User: The target is excinuclease ABC subunit C from Cytophagales, possibly a single domain of it: MDTFTVYILYSPTIDKFYIGYTSNIEQRLHFHNDSDKNKIWTKRGQPWEVFFTIQGLHKSQALKIEKYIKRMKSKKHIQELPNNPKSVEELKVKFR

The starting nanobody, numbered sequentially along its chain: QVQLQESGGGLVMTGGSLRLSCAVSGRTVKTYSMAWFRQAPGKEREFVSGMGASPRFTYSADSVKDRFTISRDKTKNTVYLQMNSLKPEDTAVYYCAADTKGTGGYFVEPSIYNYWGQGTQVTVSS

Co-folded model of the target and the binder:
Amino acid sequence: MDTFTVYILYSPTIDKFYIGYTSNIEQRLHFHNDSDKNKIWTKRGQPWEVFFTIQGLHKSQALKIEKYIKRMKSKKHIQELPNNPKSVEELKVKFR
Amino acid sequence: QVQLQESGGGLVMTGGSLRLSCAVSGRTVKTYSMAWFRQAPGKEREFVSGMGASPRFTYSADSVKDRFTISRDKTKNTVYLQMNSLKPEDTAVYYCAADTKGTGGYFVEPSIYNYWGQGTQVTVSS
Repeated sequence: MDTFTVYILYSPTIDKFYIGYTSNIEQRLHFHNDSDKNKIWTKRGQPWEVFFTIQGLHKSQALKIEKYIKRMKSKKHIQELPNNPKSVEELKVKFR
Repeated sequence: QVQLQESGGGLVMTGGSLRLSCAVSGRTVKTYSMAWFRQAPGKEREFVSGMGASPRFTYSADSVKDRFTISRDKTKNTVYLQMNSLKPEDTAVYYCAADTKGTGGYFVEPSIYNYWGQGTQVTVSS
């Protein structure tokens, strides 16, 4: 059974977070940082670095968590996730 | 290989200040988290303060967040912990730790850190 990861990337170039989900984080990061292949808005934020990940998720769970995090509008809330295991565990339970 | 060496520990009176330093030597990894942990006798190692790959992202345990500040000097490849308003409860061996894999884990979790210093003793007397 494939497991999914919700990932949060940070761009110091444009001071922005990018939230996504994938079954292959290395391939996805390579895409976002590929100057020739990346045709979406994340190209202007290169280079992207991994900020935070939530691993071991079912696909539907990852999708729901990704959408939830995207609807957070505050950089402050997103940047506290790596310091708040209880909050993240609550999300995993909520969307199991 | 990365090596971490702490310094700046010592004996200080309650209410005093110390600045700990962590010199990073060996092969430098640009995108990694750094943290300070501490361990008092008979207690488990606990997270004190951490810094993400971008130094603007800093975190501190609730018990110290108004008193301790983590910072980095890129030119000296050194991470600091400024400790103010010290209390006897802050007495511990302080360890510097580094994550060179950049996996995006929790800063409070010791398991994300793959390099550790040998520690420096901080003693706060009444």

Model: All structures and binding effects here are computed, with no experimental measurements behind them.

User: The first mutant combines Arg56→Met in CDR2 with Val108→Tyr in CDR3. Arg56 hydrogen-bonds to target Tyr10 and forms a salt bridge with Asp15, while Val108 rests on target Pro85. What's the predicted binding outcome?

Model: A reduction, so the starting design remains the baseline. Tyr108 reaches target Asn83 as well as Pro85, but Met56 only grazes Tyr10 and Asp15. Losing arginine's polar bonds may outweigh the added packing, though the replacements aren't separated.

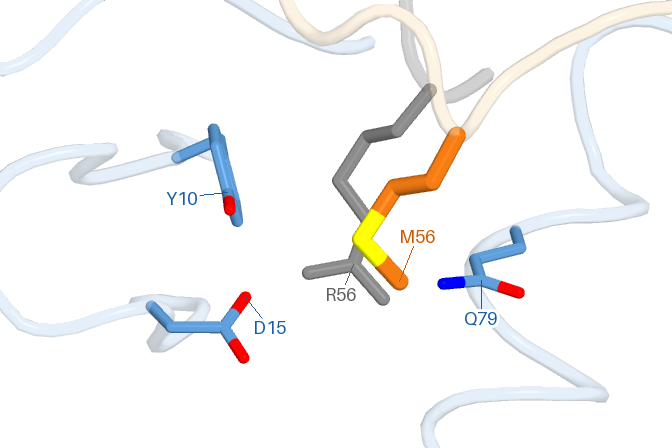
Arg56→Met near target Tyr10, Asp15 and Gln79, with the old side chain gray, the new one orange and target residues blue. In every panel, a dashed line is a polar contact in that particular model; the discussion ignores those that don't recur across predictions.

User: In CDR3, Phe107 shares a backbone hydrogen bond with target Pro82. Does Phe107→Asp make the modelled association less stable?

Model: Yes, much less stable, and no reliable pose emerges. Aspartate can make the same backbone bond, so perhaps this version of the loop cannot accommodate a charge in place of the ring.

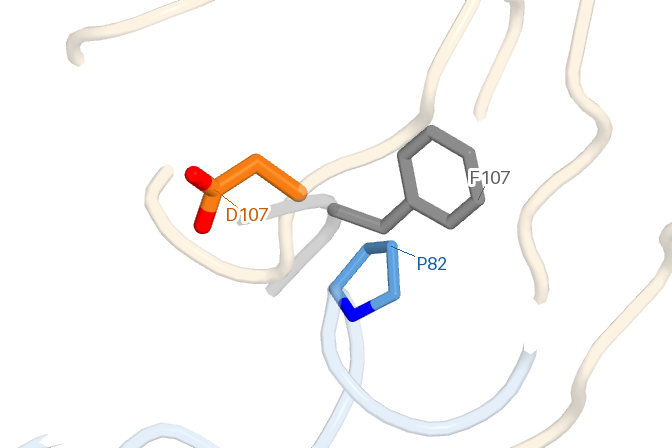
Phe107→Asp laid onto the baseline pose, beside target Pro82.

User: Gly104 in CDR3 pairs backbone to backbone with Thr53, on a target strand. Does Gly104→Trp do anything to predicted binding?

Model: Yes, it weakens it, and the binder's placement becomes uncertain. Glycine's small size and flexible backbone probably help the loop lie against the strand.

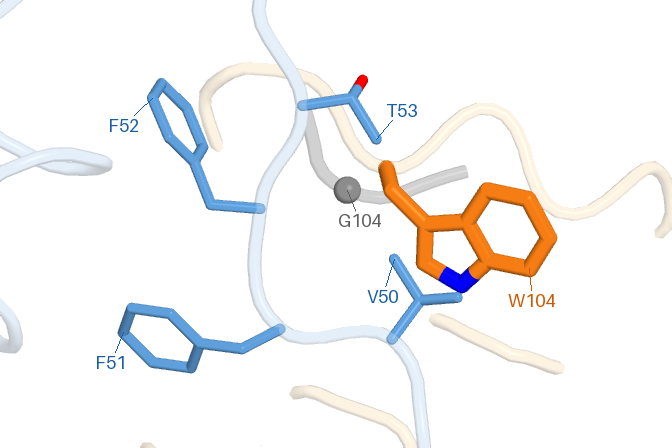
Gly104→Trp with target Val50, Phe51, Phe52 and Thr53.

User: Next door, the binder's Thr103 hydrogen-bonds through its backbone to target Thr53. Rate Thr103→Val for predicted binding.

Model: Neutral, most likely, and the baseline stays. Valine keeps that bond, and the binder's Gly104 adds another to Thr53. The threonine hydroxyl appears dispensable.

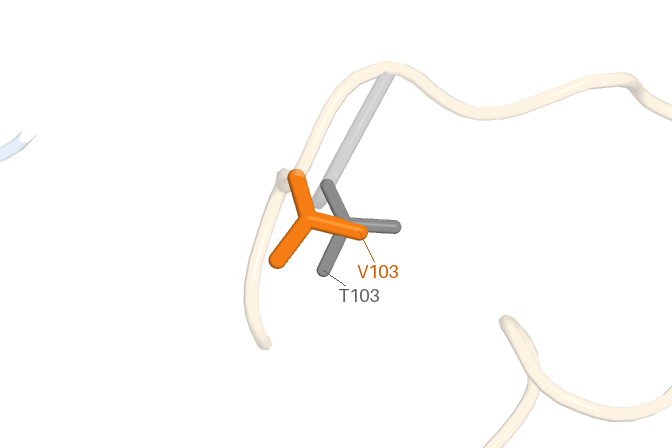
Thr103→Val, with no target residue close enough to be drawn.

User: The binder's Tyr106 nestles among target Phe52, Pro82, Pro85 and Val88, and Phe107 bonds to Pro82's backbone. Would swapping in Tyr106→Ser and Phe107→Asn be an upgrade?

Model: No, predicted binding is more of a wash, so neither is kept. The pose shifts: Ser106 bonds to target Phe51's backbone and touches Pro82, while Asn107 bonds to Thr53. The binder's Thr103 and Gly104 release Thr53, but its Ala53, Tyr59 and Ser60 gain contacts with target Glu49, Pro82 and Asn83, respectively. The new arrangement seems to offset the lost aromatic packing.

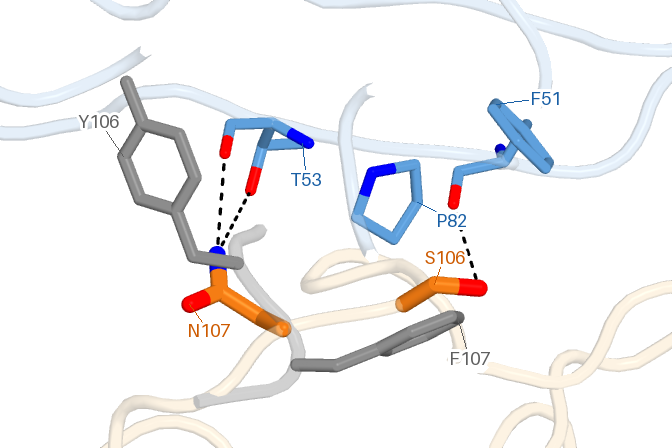
Tyr106→Ser and Phe107→Asn with target Phe51, Thr53 and Pro82, the old binder laid onto the new pose.

User: What's the computed outcome of Tyr59→Arg, Gly104→Glu and Tyr106→Trp together? Tyr59 in CDR2 leans on target Asn83, Gly104 pairs with Thr53, and Tyr106 sits in the Phe52 patch.

Model: A large reduction, with no dependable pose. Replacing the glycine is a plausible cause, but the new charge at 59 or larger ring at 106 could contribute.

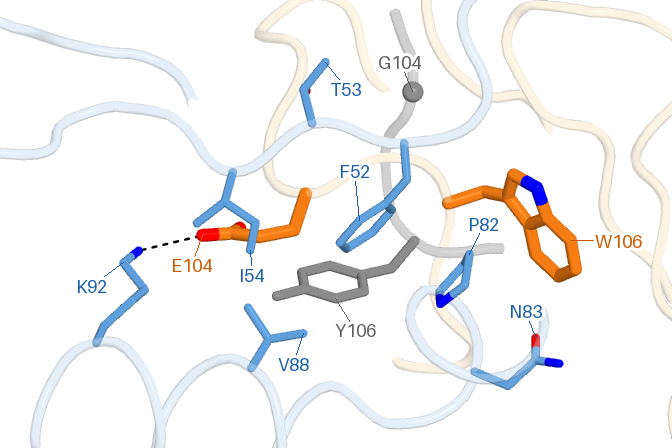
Tyr106→Trp and Gly104→Glu with target Phe52, Thr53, Ile54, Pro82, Asn83, Val88 and Lys92.

User: Does Gly104→His alone, at that backbone pairing with target Thr53, make the association less stable?

Model: Yes, it is predicted to be less stable. His104 lies against target Val50, Phe52 and Thr53 but loses the backbone bond. Despite extra packing by the binder's Arg56, Tyr59 and Phe107, a side chain here apparently spoils the loop's fit.

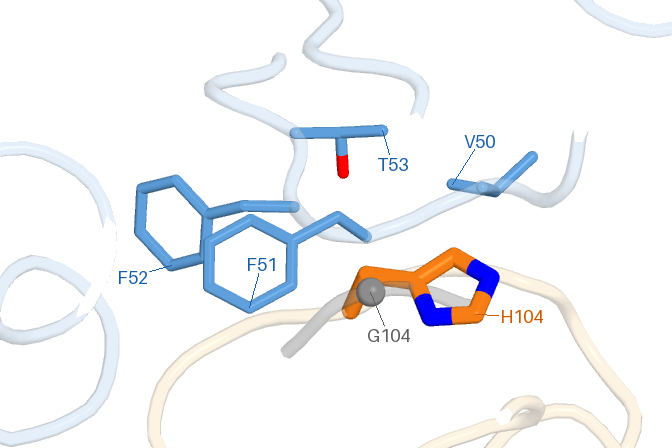
Gly104→His with target Val50, Phe51, Phe52 and Thr53.

User: Phe57 in CDR2 contacts target Tyr10, Phe17, Phe51 and Gln79. Does Phe57→Tyr, combined with Gly104→Ser at the Thr53 pairing, do anything to binding?

Model: Yes, it greatly weakens predicted binding, leaving the pose unresolved. Even serine may be too much at 104, or the added hydroxyl at 57 may suit the largely aromatic patch poorly.

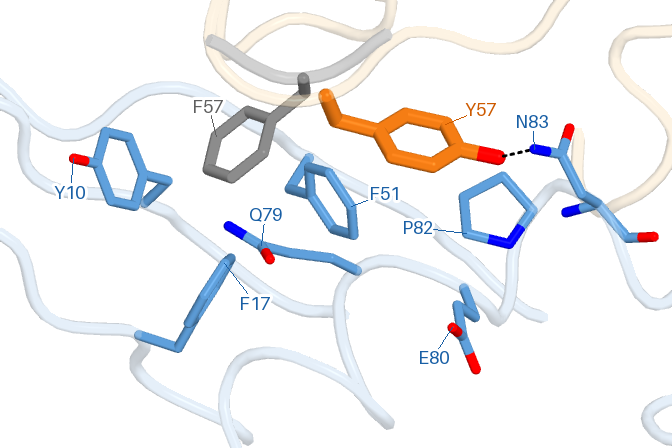
Phe57→Tyr with target Tyr10, Phe17, Phe51, Gln79, Glu80, Pro82 and Asn83.

User: Glu109 in CDR3 has no consistent contact with the target. Rate Glu109→Tyr.

Model: Beneficial, most likely, according to the predictions, and this mutant becomes the baseline. Tyr109 settles on target Pro85, while the binder's Tyr59 and Phe107 gain packing on Pro82. Aromatic rings sit well against proline, so the replacement plausibly extends the interface along the target's helical stretch.

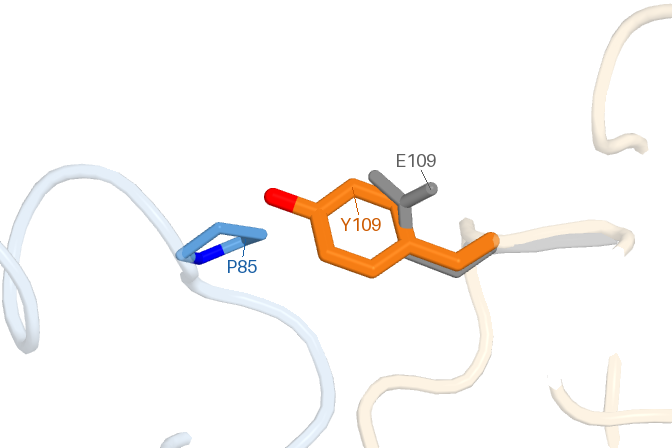
Glu109→Tyr beside target Pro85.

User: Suppose we add Arg56→Lys, Tyr106→Thr and Phe107→Trp. Arg56 holds target Tyr10 and Asp15, Tyr106 occupies the Phe52 patch, and Phe107 bonds to and rests on Pro82. Is that an upgrade?

Model: No, a predicted downgrade. Lys56 keeps only the salt bridge, Thr106 touches only Pro85, and Trp107 preserves the Pro82 contacts. The binder's Ala53 and Ser54 pick up target Glu49, but its Tyr59 loses a hydrogen bond to Gln79. Thinner packing at 106 may be part of the cost.

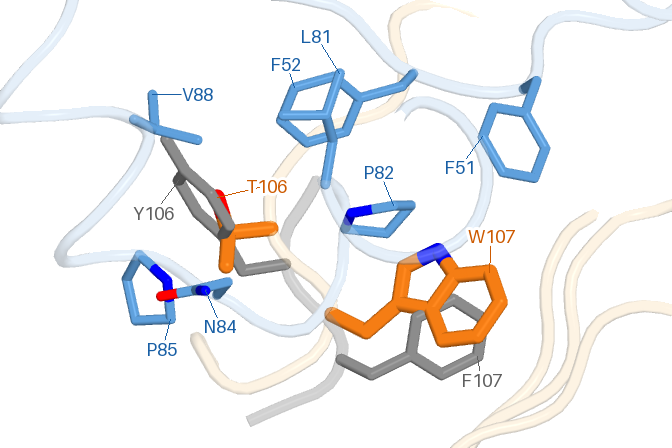
Tyr106→Thr and Phe107→Trp with target Phe51, Phe52, Leu81, Pro82, Asn84, Pro85 and Val88.

User: The baseline's Tyr59 bonds to target Gln79's backbone and touches Pro82 and Asn83, while Tyr109 covers Pro85. What's the outcome of Tyr59→Asn with Tyr109→Pro?

Model: A large reduction in predicted binding, with no trustworthy placement. Both aromatic rings are gone and proline may constrain CDR3, but their separate effects are unknown.

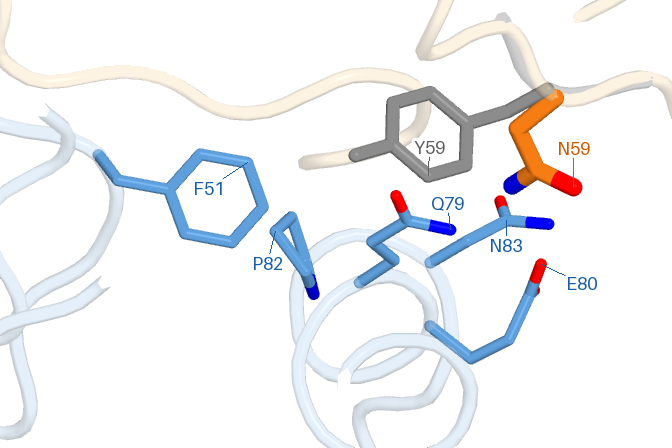
Tyr59→Asn laid onto the baseline pose, with target Phe51, Gln79, Glu80, Pro82 and Asn83.

User: Do Gly52→Arg, Thr103→Ser and Phe107→Asp make the association less stable? Gly52 in CDR2 makes no lasting contact, Thr103 bonds to target Thr53, and Phe107 engages Pro82.

Model: No, the modelled association becomes more stable, and all three enter the baseline. Arg52 hydrogen-bonds to target Phe51's backbone and lies against Phe51 and Pro82. Ser103 just brushes Val50 and Thr53, and Asp107 keeps the backbone bond to Pro82.

Elsewhere, the binder's Lys30 in CDR1 forms a salt bridge with target Glu49, and its Arg56 loses the one with Asp15. Binder Pro55 takes over target Tyr10 and Phe17 from Phe57. Asp107 was very unfavorable alone in the starting design, so context matters. Arg52 might balance its charge, but no single replacement can be credited.

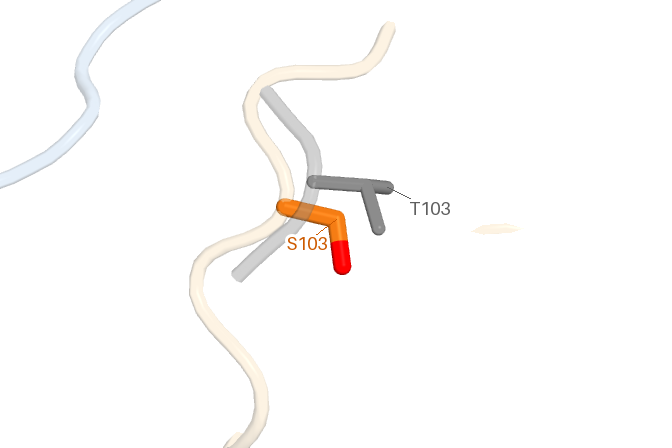
Thr103→Ser, with no target residue near enough to be drawn.

User: The binder's Phe57 now touches target Phe51 and Gln79, while Ser111 in CDR3 has no regular contact. Do Phe57→Leu and Ser111→Glu do anything to binding?

Model: Yes, they strengthen predicted binding, and both join the baseline. Leu57 keeps the same partners, and Glu111 still makes no regular contact. The binder's Tyr59 regains its Gln79 bond and Pro82 packing, while Ser54 leaves target Tyr10 and Pro55 leaves Gln79. The smaller leucine may let Tyr59 settle, though an indirect effect of Glu111 is possible.

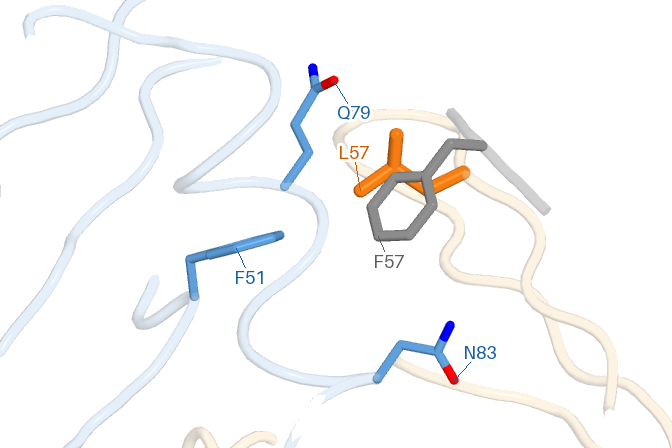
Phe57→Leu with target Phe51, Gln79 and Asn83.

User: Gly104's backbone still hydrogen-bonds to target Thr53. Rate Gly104→Asn on this baseline.

Model: Harmful, most likely, to predicted binding. Asn104 touches target Val50 but gives up Thr53, and the binder's Tyr59 reaching Glu80 doesn't compensate. Again, the loop seems to fit best with glycine.

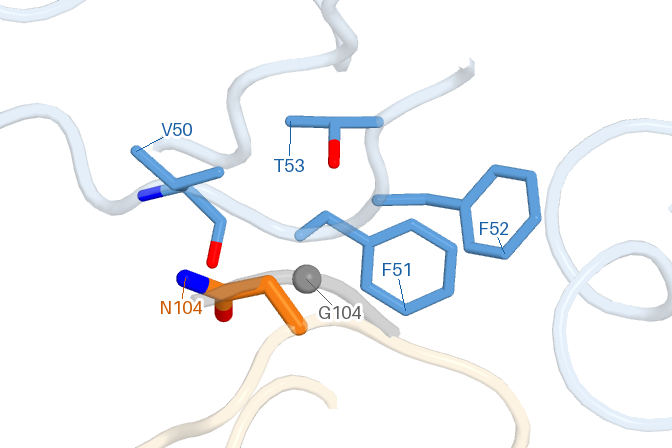
Gly104→Asn with target Val50, Phe51, Phe52 and Thr53.

User: Would Pro55→Leu, Gly104→Tyr and Gly105→Tyr be an upgrade? Pro55 sits on target Tyr10, Phe17 and Phe51, Gly104 pairs with Thr53, and Gly105 skims Phe52 and Pro82.

Model: No, a large predicted downgrade. Leu55 and Tyr105 keep the old contacts, and Tyr104 retains the Thr53 bonds while adding Val50. The binder's Lys30 loses its salt bridge with target Glu49, but the contacts hardly explain so large a drop. Loop strain is one possibility.

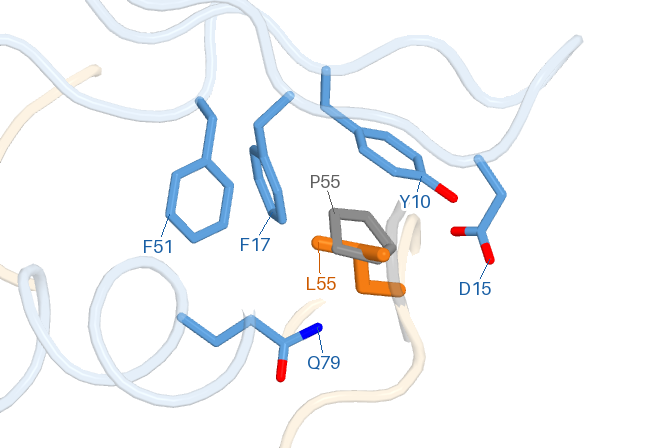
Pro55→Leu with target Tyr10, Asp15, Phe17, Phe51 and Gln79.

User: In CDR3, Gly102 grazes target Val50, and Tyr106 contacts Phe52, Pro82, Pro85 and Val88. What's the predicted outcome of Gly102→Leu with Tyr106→Asn?

Model: A reduction, so the baseline stands. Leu102 rests on Val50, and the binder's Asp107 gains packing on Pro82. Asn106 bonds to the backbones of target Leu81 and Pro82 and keeps its other neighbors except Val88. A small polar group may cover this hydrophobic patch less well, or Leu102 may restrict the loop.

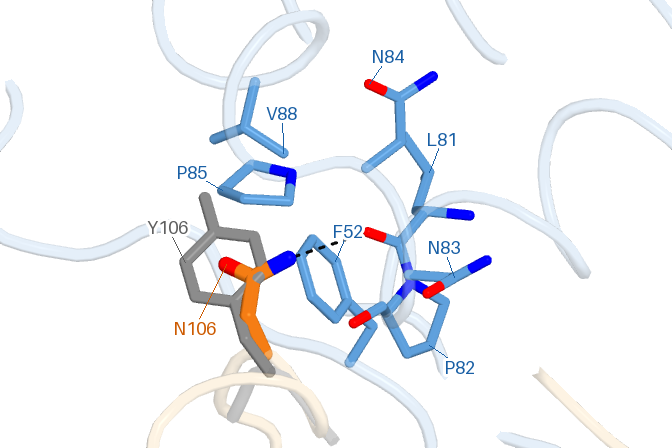
Tyr106→Asn with target Phe52, Leu81, Pro82, Asn83, Asn84, Pro85 and Val88.

User: Which design is best overall, and what does this target want?

Model: The best carries Gly52→Arg, Phe57→Leu, Thr103→Ser, Phe107→Asp, Glu109→Tyr and Ser111→Glu. It has a confidently modelled interface and is predicted to bind far better than the start.

Its sequence is: QVQLQESGGGLVMTGGSLRLSCAVSGRTVKTYSMAWFRQAPGKEREFVSGMRASPRLTYSADSVKDRFTISRDKTKNTVYLQMNSLKPEDTAVYYCAADTKGSGGYDVYPEIYNYWGQGTQVTVSS

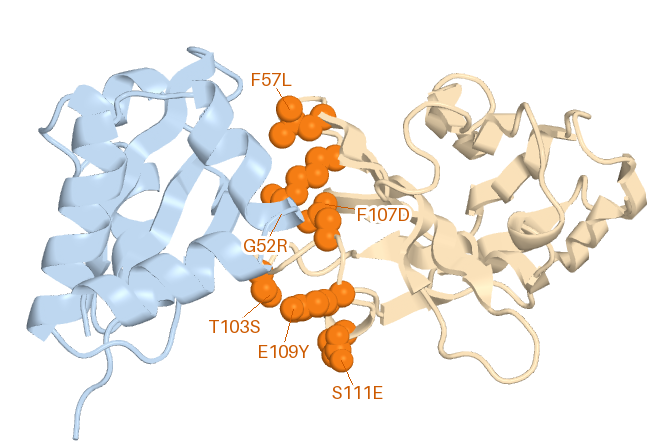
The whole final complex, target pale blue and binder pale orange, with side chains that differ from the start as orange spheres.

Along the target's strands, the predictions favor glycine at binder position 104 for pairing with Thr53. The best design also places Arg52 against target Phe51, Lys30 and Ser54 at target Glu49, and the compact, nonpolar Pro55 and Leu57 on the aromatic patch around Phe51.

Along the helical stretch, they favor binder aromatics: Tyr59 at target Gln79, Pro82 and Asn83, Tyr106 among Phe52, Pro82, Pro85 and Val88, and Tyr109 beside Val108 on Pro85. Binder position 107 supplies a backbone bond to Pro82, with aspartate favored only alongside other replacements.

The predictions argue against any tested side chain at 104, and against stripping away those tyrosines, although a shifted pose breaks even without Tyr106. Extra contacts are no reliable gain when they come at the expense of the loop's fit.